Side-chain replacements in a minibinder against a MarR-type protein

The starting design is a 64-residue minibinder that lays two helices across an HTH marR-type domain-containing protein from Pseudomonadota.

Target sequence: METNDPARLDDMLCFAVYSTGLAFNRLYKRLLDQLGLTYPQYIAILALAQKDGQSVSELGDQLFLESNTLTPLIKRLEAAGLVSRRRDSADERVVRVDLTERGRALLADLQCVPEEVAKAAGITLDQLHAMQDGLAALRTNLRAGE

Starting binder sequence: HKGLTPEQKEEAEQQRREMRQYERGMLEMMRQRGFGEEEQQKFRRFFAREMAEFEAMVRAADAQ

This is the structural model for those sequences.
């Protein structure tokens, strides 16, 4: 609105995005705390499940995490026996990350998370996936306009 | 018996810091943009509720 009307919190997109994010953060934390994971650990495991053997750099790009966050996360996952690190065969300066057998076994426990999220949000799983796609496209556009 | 792992405790601390940082920034922006006292109080009540619910969740999980 380009008027002299008083500013209202409910009309601010930034507040809507942030407040919705807080609700999602609480939901995921509740679910993941029961599984012994943090949210970054959860999304890292899922990323490797979709494409194993990624470099630390590739994981950082996919997850929107900087290396100073990702490196300690990967070390902790390795210490827990969920992933292993190796040097790339073609370029030993590149560190690649693989799910272990134990890490892959954990995926069965994680399968309920999307369904529980959709249930708590009052939407179907298909609606949740559509929302995820829309948010990914929006994020791509916002990052491109920087 | 199990409680939160060290990683989960650090996650909670990081989230707490981010929430407080957002609170300060949002209130400053609202003052600069001319939001009235009623709207600022609405945000303060929202944020207080969110923080209280977050802390209760953390305490419950850590007591497991």
């Amino acid at each position: 609105m380009e008027t002299n009307d008083p500013a209202r919190l409910d009309d601010m997109l930034c507040f809507a995005v942030y407040s919705t994010g807080l609700a999602f953060n609480r939901l995921y934390k509740r679910l993941l705390d029961q599984l012994g994971l943090t949210y970054p650990q959860y999304i890292a495991i899922l990323a490797l499940a979709q494409k194993d053997g990624q470099s630390v750099s590739e994981l950082g790009d996919q997850l929107f995490l900087e290396s100073n966050t990702l490196t300690p996360l990967i070390k902790r996952l390795e210490a827990a026996g969920l992933v292993s690190r190796r040097r790339d065969s073609a370029d030993e300066r590149v560190v690649r990350v693989d799910l272990t057998e134990r890490g892959r076994a954990l995926l069965a426990d994680l399968q309920c998370v999307p369904e529980e999220v959709a249930k708590a949000a009052g939407i179907t799983l298909d609606q949740l996936h559509a929302m995820q796609d829309g948010l990914a496209a929006l994020r791509t556009n916002l990052r491109a306009g920087e | 018996h199990k409680g939160l792992t060290p990683e989960q405790k650090e996650e909670a601390e990081q989230q707490r810091r981010e929430m407080r940082q957002y609170e300060r920034g949002m209130l400053e922006m609202m003052r600069q943009r001319g939001f009235g006292e009623e709207e600022q109080q609405k945000f303060r009540r929202f944020f207080a509720r969110e923080m209280a619910e977050f802390e209760a969740m953390v305490r419950a999980a850590d007591a497991q």

However plausible they look, the structures and binding effects described here are all computed, not measured.

The binder's M19, Y22, M26, M29 and M30 in helix 1, F35 in the connecting loop, and F43 and F46 in helix 2 cover a hydrophobic patch formed by target L9, M12, F15, Y18 and L22. Toward the binder's termini the interface turns polar. Binder E7, Q8 and E11 sit by target R76 and the stretch from G36 to Y39, while binder E50, E53, F54 and M57 face a basic run of target R26, K29 and R30. Each candidate is made from the best design so far, the incumbent, and compared with it.

The Y22->N variant's predicted binding parallels that of the starting design, which stays the incumbent. The helix 1 tyrosine rests against target Y18, and the smaller asparagine still reaches it. Binder M26 and F43 also come into contact with that ring while some contacts elsewhere lapse, so gains and losses may cancel.

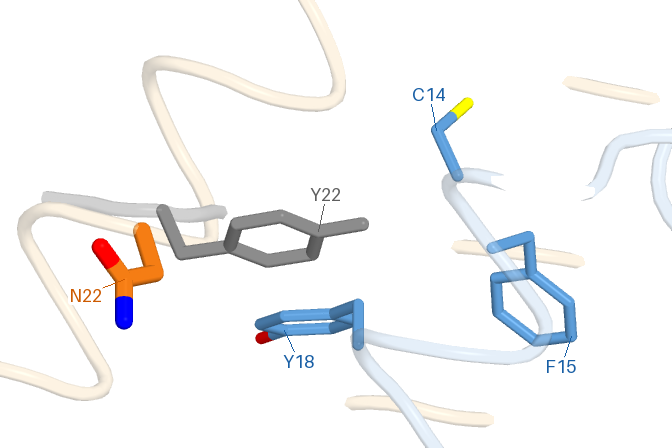
Y22->N beside target C14, F15 and Y18, with the old side chain in gray, the new one in orange and target residues in blue. Each close-up shows one of several predicted models, with close polar atoms joined by dashes; the text counts only contacts that most of the models share.

The E7->Y change seems to hurt predicted binding and is dropped. The glutamate, early in helix 1, lies against target R76, whereas the tyrosine variant cannot be placed reliably. Removing a negative charge beside an arginine is a plausible cause.

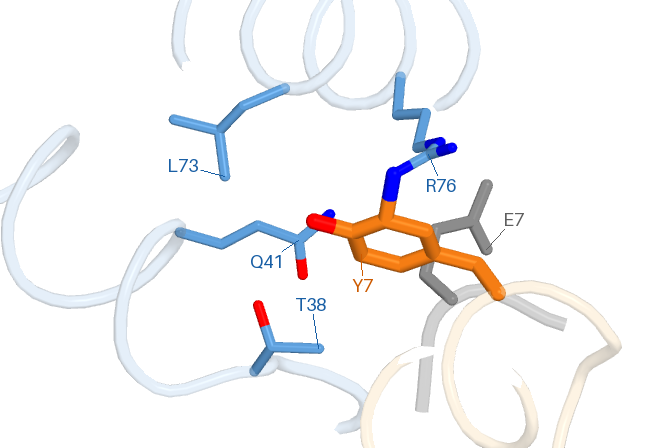
E7->Y with target T38, Q41, L73 and R76.

The bottom line on E53->L/M57->Q is improved predicted binding, and this pair of helix 2 replacements is carried forward. Leucine gives up the glutamate's salt bridge to target R26 but stays against that residue, whose long aliphatic stem can suit a nonpolar neighbor. Glutamine keeps the methionine's contacts with target R26 and K29, loses R30, and adds a hydrogen bond to the R26 backbone. This candidate alone cannot divide the credit between them.

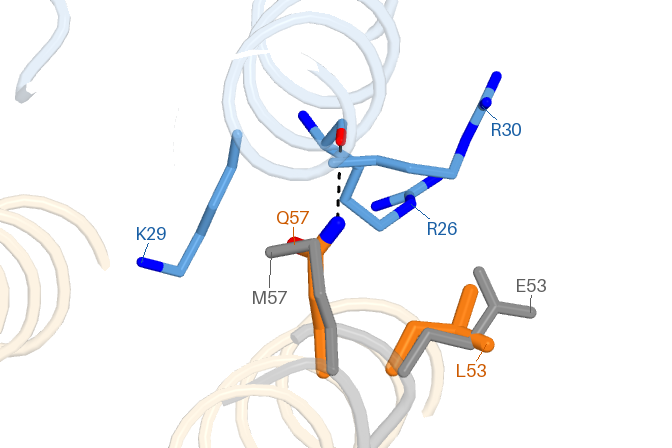
E53->L/M57->Q with target R26, K29 and R30.

Computed against the incumbent, L4->T/Q8->H comes out negative for binding. Binder L4, in the N-terminal loop, only grazes target K29 and D33, but Q8 lies against G36 and L37 and hydrogen-bonds to D33 and the L37 backbone. Neither new residue holds a lasting contact. I suspect the glutamine is the greater loss, though the two were changed together.

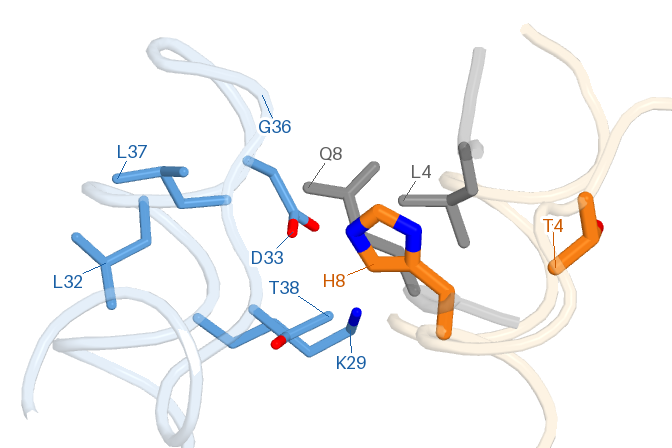
L4->T/Q8->H with target K29, D33, G36 and L37.

In silico, the L53->Q variant's affinity declines relative to the incumbent. Glutamine stays against target R26 and even adds a hydrogen bond to it, yet leucine is preferred and remains. A polar side chain must shed water to make such a bond, so simple nonpolar contact may be the better bargain here.

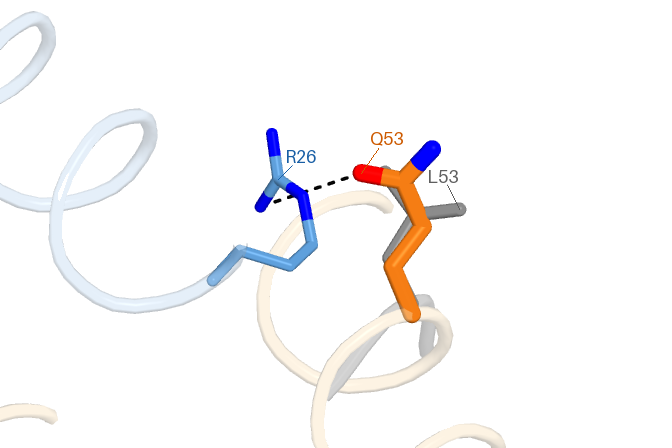
L53->Q beside target R26.

The Q8->H/F47->Y variant's predicted affinity decreases. This time histidine reproduces the glutamine's hydrogen bonds and also touches target T38, while position 47 in helix 2 makes no consistent target contact with either ring. Binder A61 loses touch with target D33, but the contacts do not clearly explain the decline or assign it to either replacement.

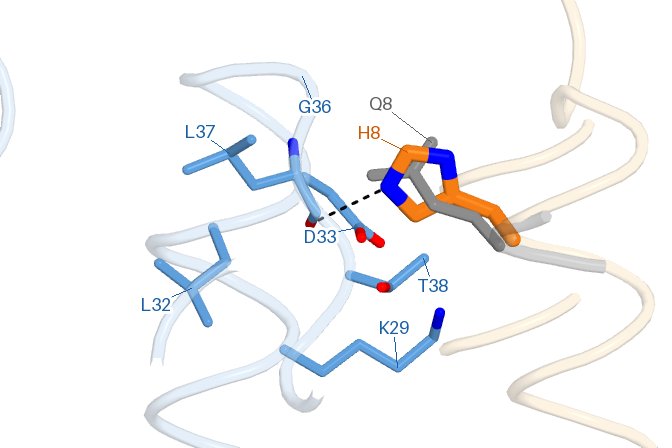
Q8->H with target D33, G36, L37 and T38.

Made on the current incumbent, the E7->Y variant underperforms it in predicted binding. Here the glutamate forms a salt bridge with target R76, and tyrosine keeps the contact without the charge pairing. Neighboring binder Q8 also loses its hydrogen bonds to target D33 and L37, suggesting that the bulky ring unsettles this end of helix 1.

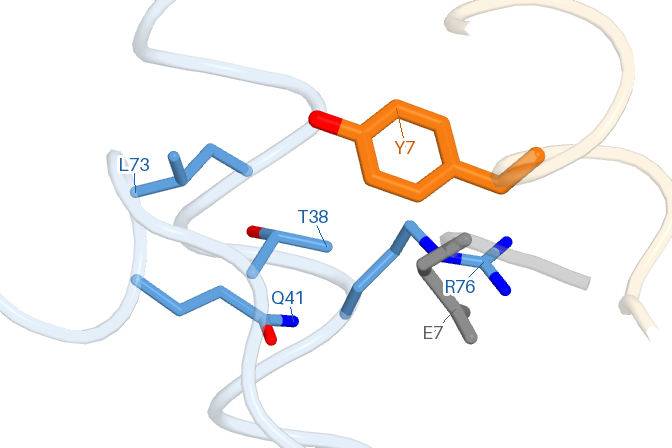
E7->Y among target T38, Q41, L73 and R76.

The E11->A change seems to hurt in the prediction. This helix 1 glutamate sits close to the like charge of target D33, but it also touches T38 and hydrogen-bonds to the Y39 backbone. Alanine keeps only the T38 contact. The hydrogen bond is apparently worth more than relief from the repulsion, and the glutamate stays.

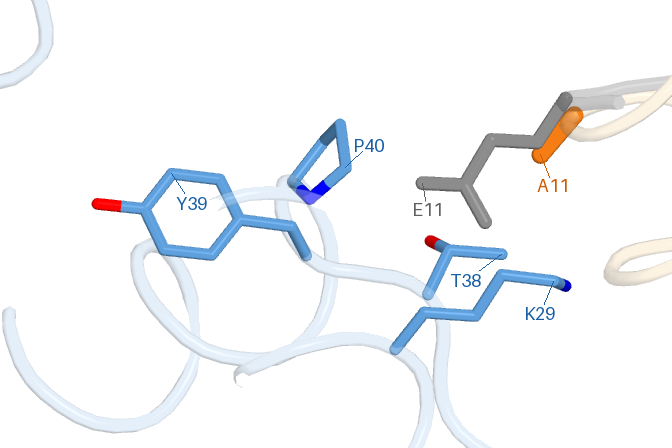
E11->A with target K29, T38, Y39 and P40.

For M26->Y, the bottom line is poorer predicted binding. The methionine reaches from helix 1 to target M12 and F15. Tyrosine keeps F15 but trades M12 for L9 and C14, and binder E39 comes away from target R8. A flexible, nonpolar chain probably fits this patch better than a rigid ring tipped with a hydroxyl.

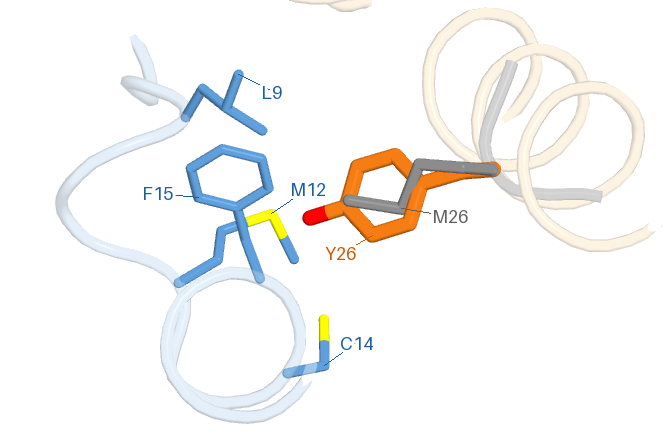
M26->Y with target L9, M12, C14 and F15.

Set against the incumbent, Q57->D/A61->R computes as strongly negative for binding. Binder Q57 normally bonds to the backbone of target R26, and A61 rests on target D33, but the variant yields no trustworthy arrangement on the target. The new charges look complementary on paper. However, aspartate is shorter than glutamine and lacks its hydrogen-bond donor, and arginine may crowd the end of helix 2. Either could be responsible.

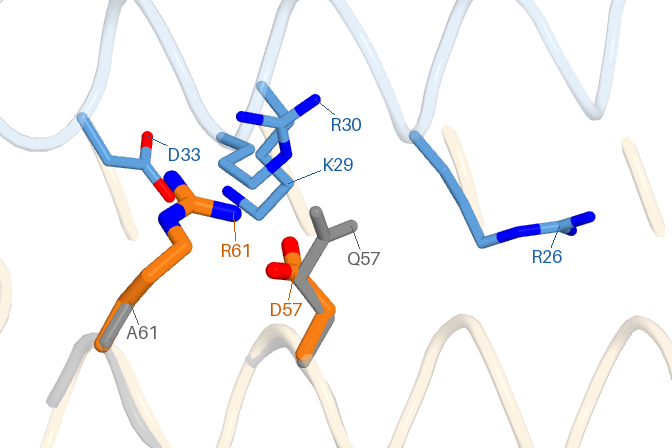
Q57->D/A61->R laid onto the earlier design's pose, with target R26, K29, R30 and D33.

In silico, the M19->L variant's affinity falls far below the incumbent's. The methionine, midway along helix 1, meets target L22, and with leucine the binder's placement becomes uncertain. Both side chains are hydrophobic, so shape is the likely issue: branched leucine may lack the reach or flexibility needed. There are no dependable new contacts to check that against.

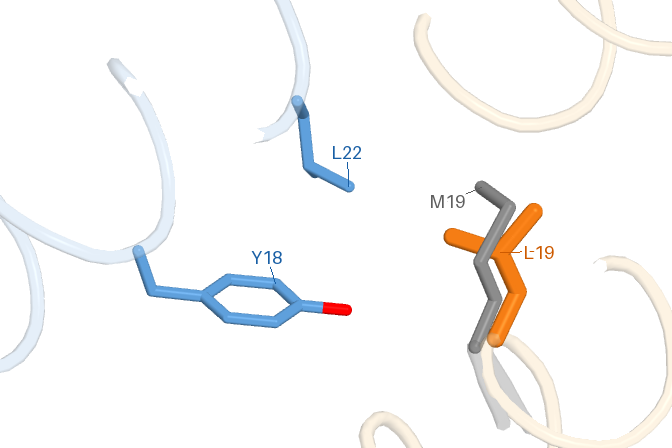
M19->L with target Y18 and L22.

The E7->D variant's predicted affinity increases, making it the new incumbent. Aspartate preserves the contact and salt bridge with target R76 and adds a hydrogen bond to target Q41. Being one methylene shorter seems to put the carboxylate where it can serve both partners, with less side-chain motion to give up on binding.

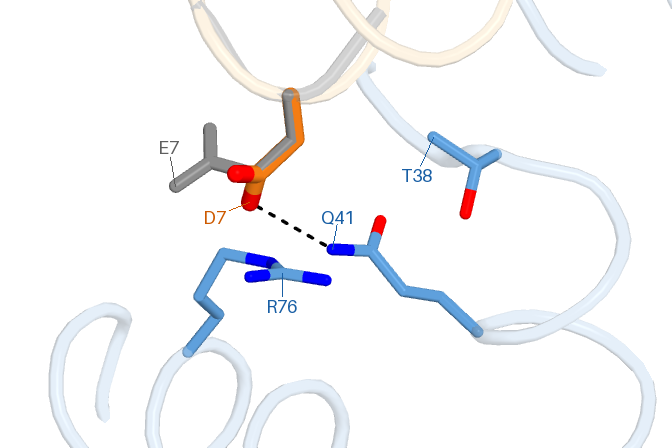
E7->D with target T38, Q41 and R76.

The M29->W variant underperforms the incumbent in modelled binding. Late in helix 1, methionine and tryptophan both lie against target M12, so the larger ring gains no new partner. The contacts do not show why it does worse.

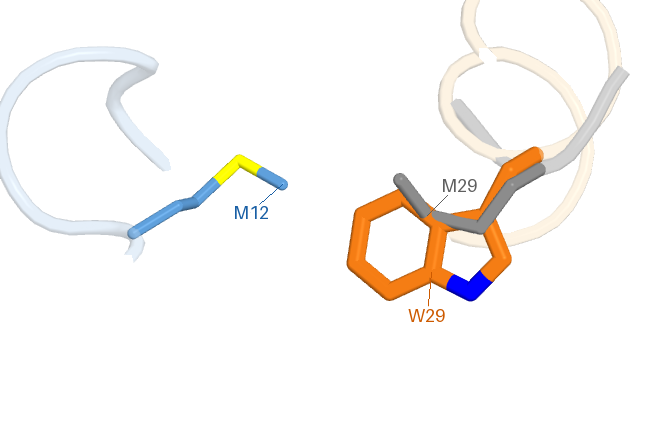
M29->W beside target M12.

The F43->L change seems to help predicted binding and is kept. In helix 2, leucine covers target L9 and F15 just as phenylalanine does, and binder F47, a turn further along, now meets target Y18. The smaller side chain may let the helix settle more comfortably onto the hydrophobic patch.

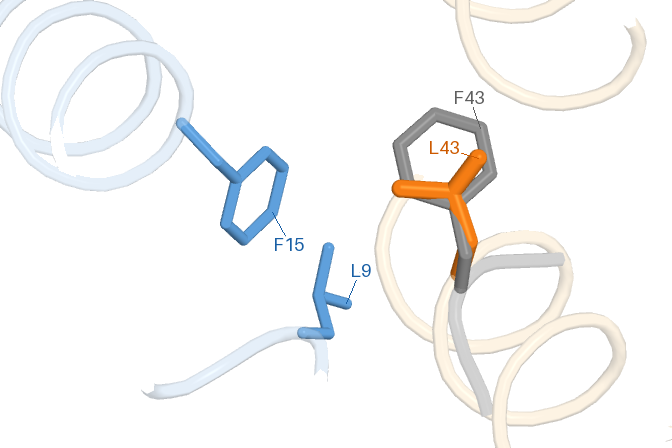
F43->L with target L9 and F15.

The verdict on V58->W is poorer predicted binding. Near the end of helix 2, valine only brushes target K29, and tryptophan makes fuller contact with it. Meanwhile binder Q8 loses its hold on target L37, and binder Q15 loses a hydrogen bond that the incumbent makes to target N25. The local gain appears to come at the expense of helix 1.

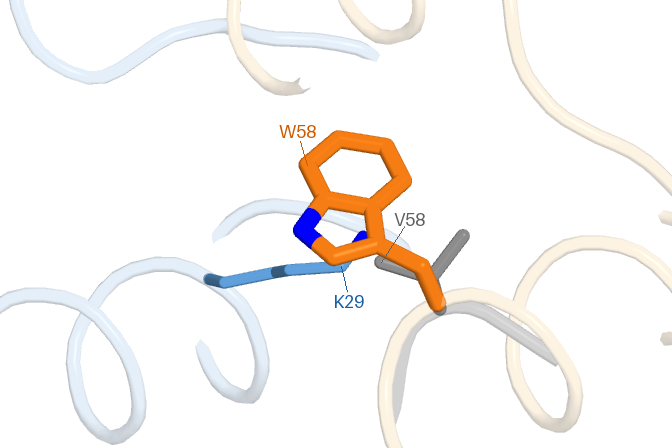
V58->W beside target K29.

Computed against the incumbent, F35->I is flat for binding, so phenylalanine stays. From the connecting loop, the ring lies against target A7, R8 and M12, whereas isoleucine merely skims P6, A7 and M12. Binder M26 also loses target M12. That this costs so little suggests a forgiving edge of the interface.

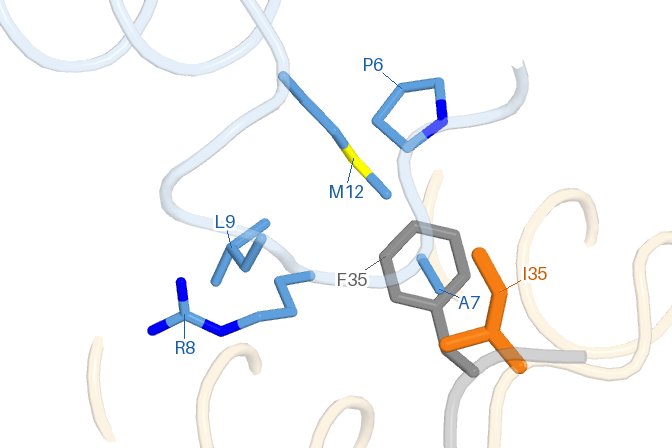
F35->I with target P6, A7, R8, L9 and M12.

In silico, the D7->Y variant's affinity declines relative to the incumbent. Tyrosine still touches target R76 but forfeits the salt bridge and the hydrogen bond to Q41. Nearby, binder L4 loses target D33, and binder Q8 loses both its bond to that side chain and its contact with target G36. Tyrosine thus trails both acids here, consistent with a site that prefers a compact negative charge.

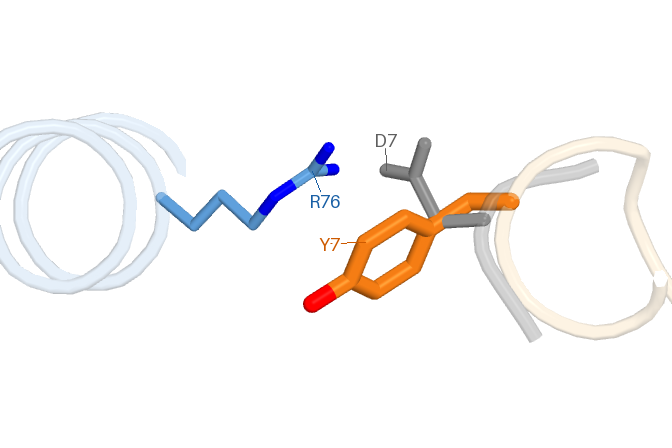
D7->Y beside target R76, with the old binder laid onto the new pose.

The F47->I variant's predicted affinity is maintained, and the incumbent stands. Isoleucine scarcely reaches target Y18, which the phenylalanine contacts from helix 2, and binder Y22 takes over from M26 against target F15. The hydrophobic face seems able to redistribute its contacts, making an aromatic ring at position 47 dispensable.

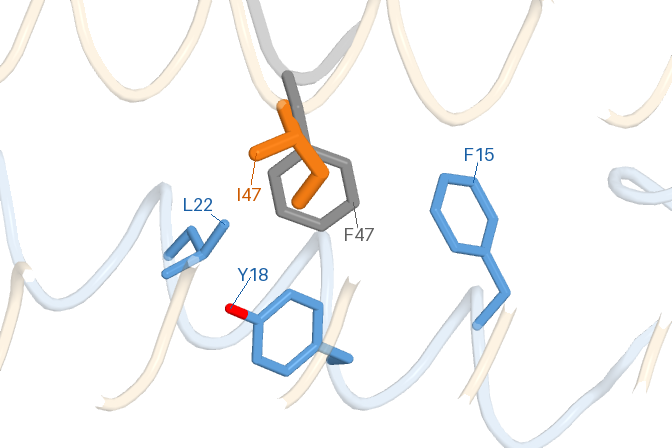
F47->I with target F15, Y18 and L22.

The Q57->W variant underperforms the incumbent by a wide margin in predicted binding. Tryptophan retains target K29 but loses R26, including the backbone hydrogen bond. The effect extends across the binder, as L4 loses contact with target D33, Q8 its bond to that side chain, and Q15 its bond to target N25. As with tryptophan at position 58, bulk here may shift how the other helix sits.

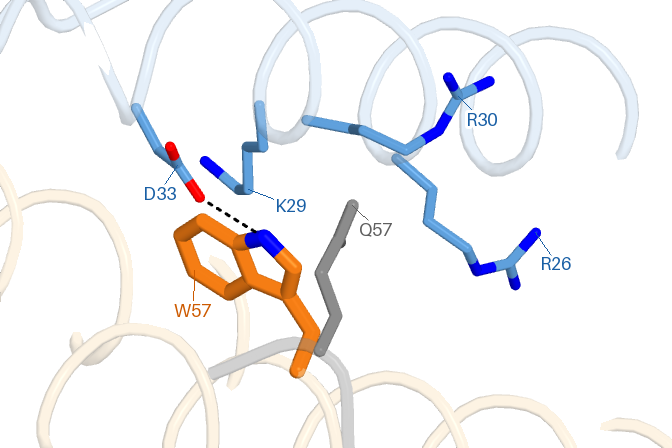
Q57->W with target R26, K29, R30 and D33.

The best design overall carries E7->D/F43->L/E53->L/M57->Q. It has a confidently modelled interface and is predicted to bind far better than the start.

Final binder sequence: HKGLTPDQKEEAEQQRREMRQYERGMLEMMRQRGFGEEEQQKLRRFFAREMALFEAQVRAADAQ

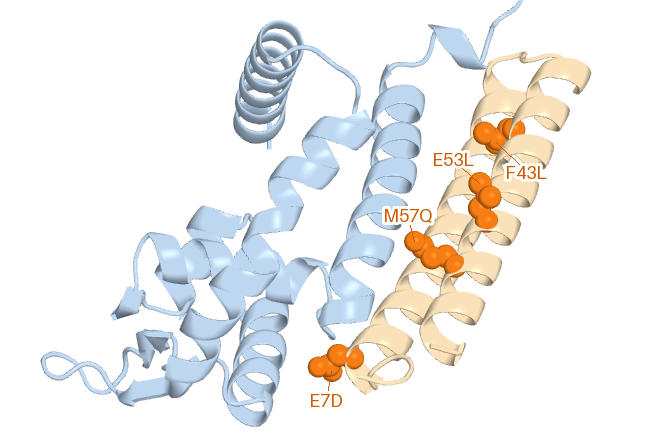
The whole final complex, with the target in pale blue, the binder in pale orange and the side chains that differ from the start as orange spheres.

The predictions favor a binder that covers target L9, M12, F15, Y18 and L22 with well-fitted hydrophobic side chains. That means methionine at binder positions 19, 26 and 29 and leucine at 43, alongside M30 and F46, which were never varied. Position 19 is especially sensitive, since even leucine is very costly there. Binder positions 22, 35 and 47 are more permissive, each accepting the smaller residue tried with little change.

At the polar end, the predictions favor a short acid at binder position 7 for target R76 and Q41, and glutamate at 11 for the target Y39 backbone. Glutamine at 8 looks worth keeping for target D33 and L37, although it was only replaced in combination. Along target R26, the preferred pairing is nonpolar leucine at binder position 53 with glutamine at 57 bonding to the backbone.

The things to avoid, on these predictions, are tyrosine at binder position 7 or 26, tryptophan at 29, 57 or 58, and the charged pair of aspartate at 57 with arginine at 61. An added contact or hydrogen bond is no guarantee of better predicted binding, particularly when helix 1 loses its polar anchors in the exchange.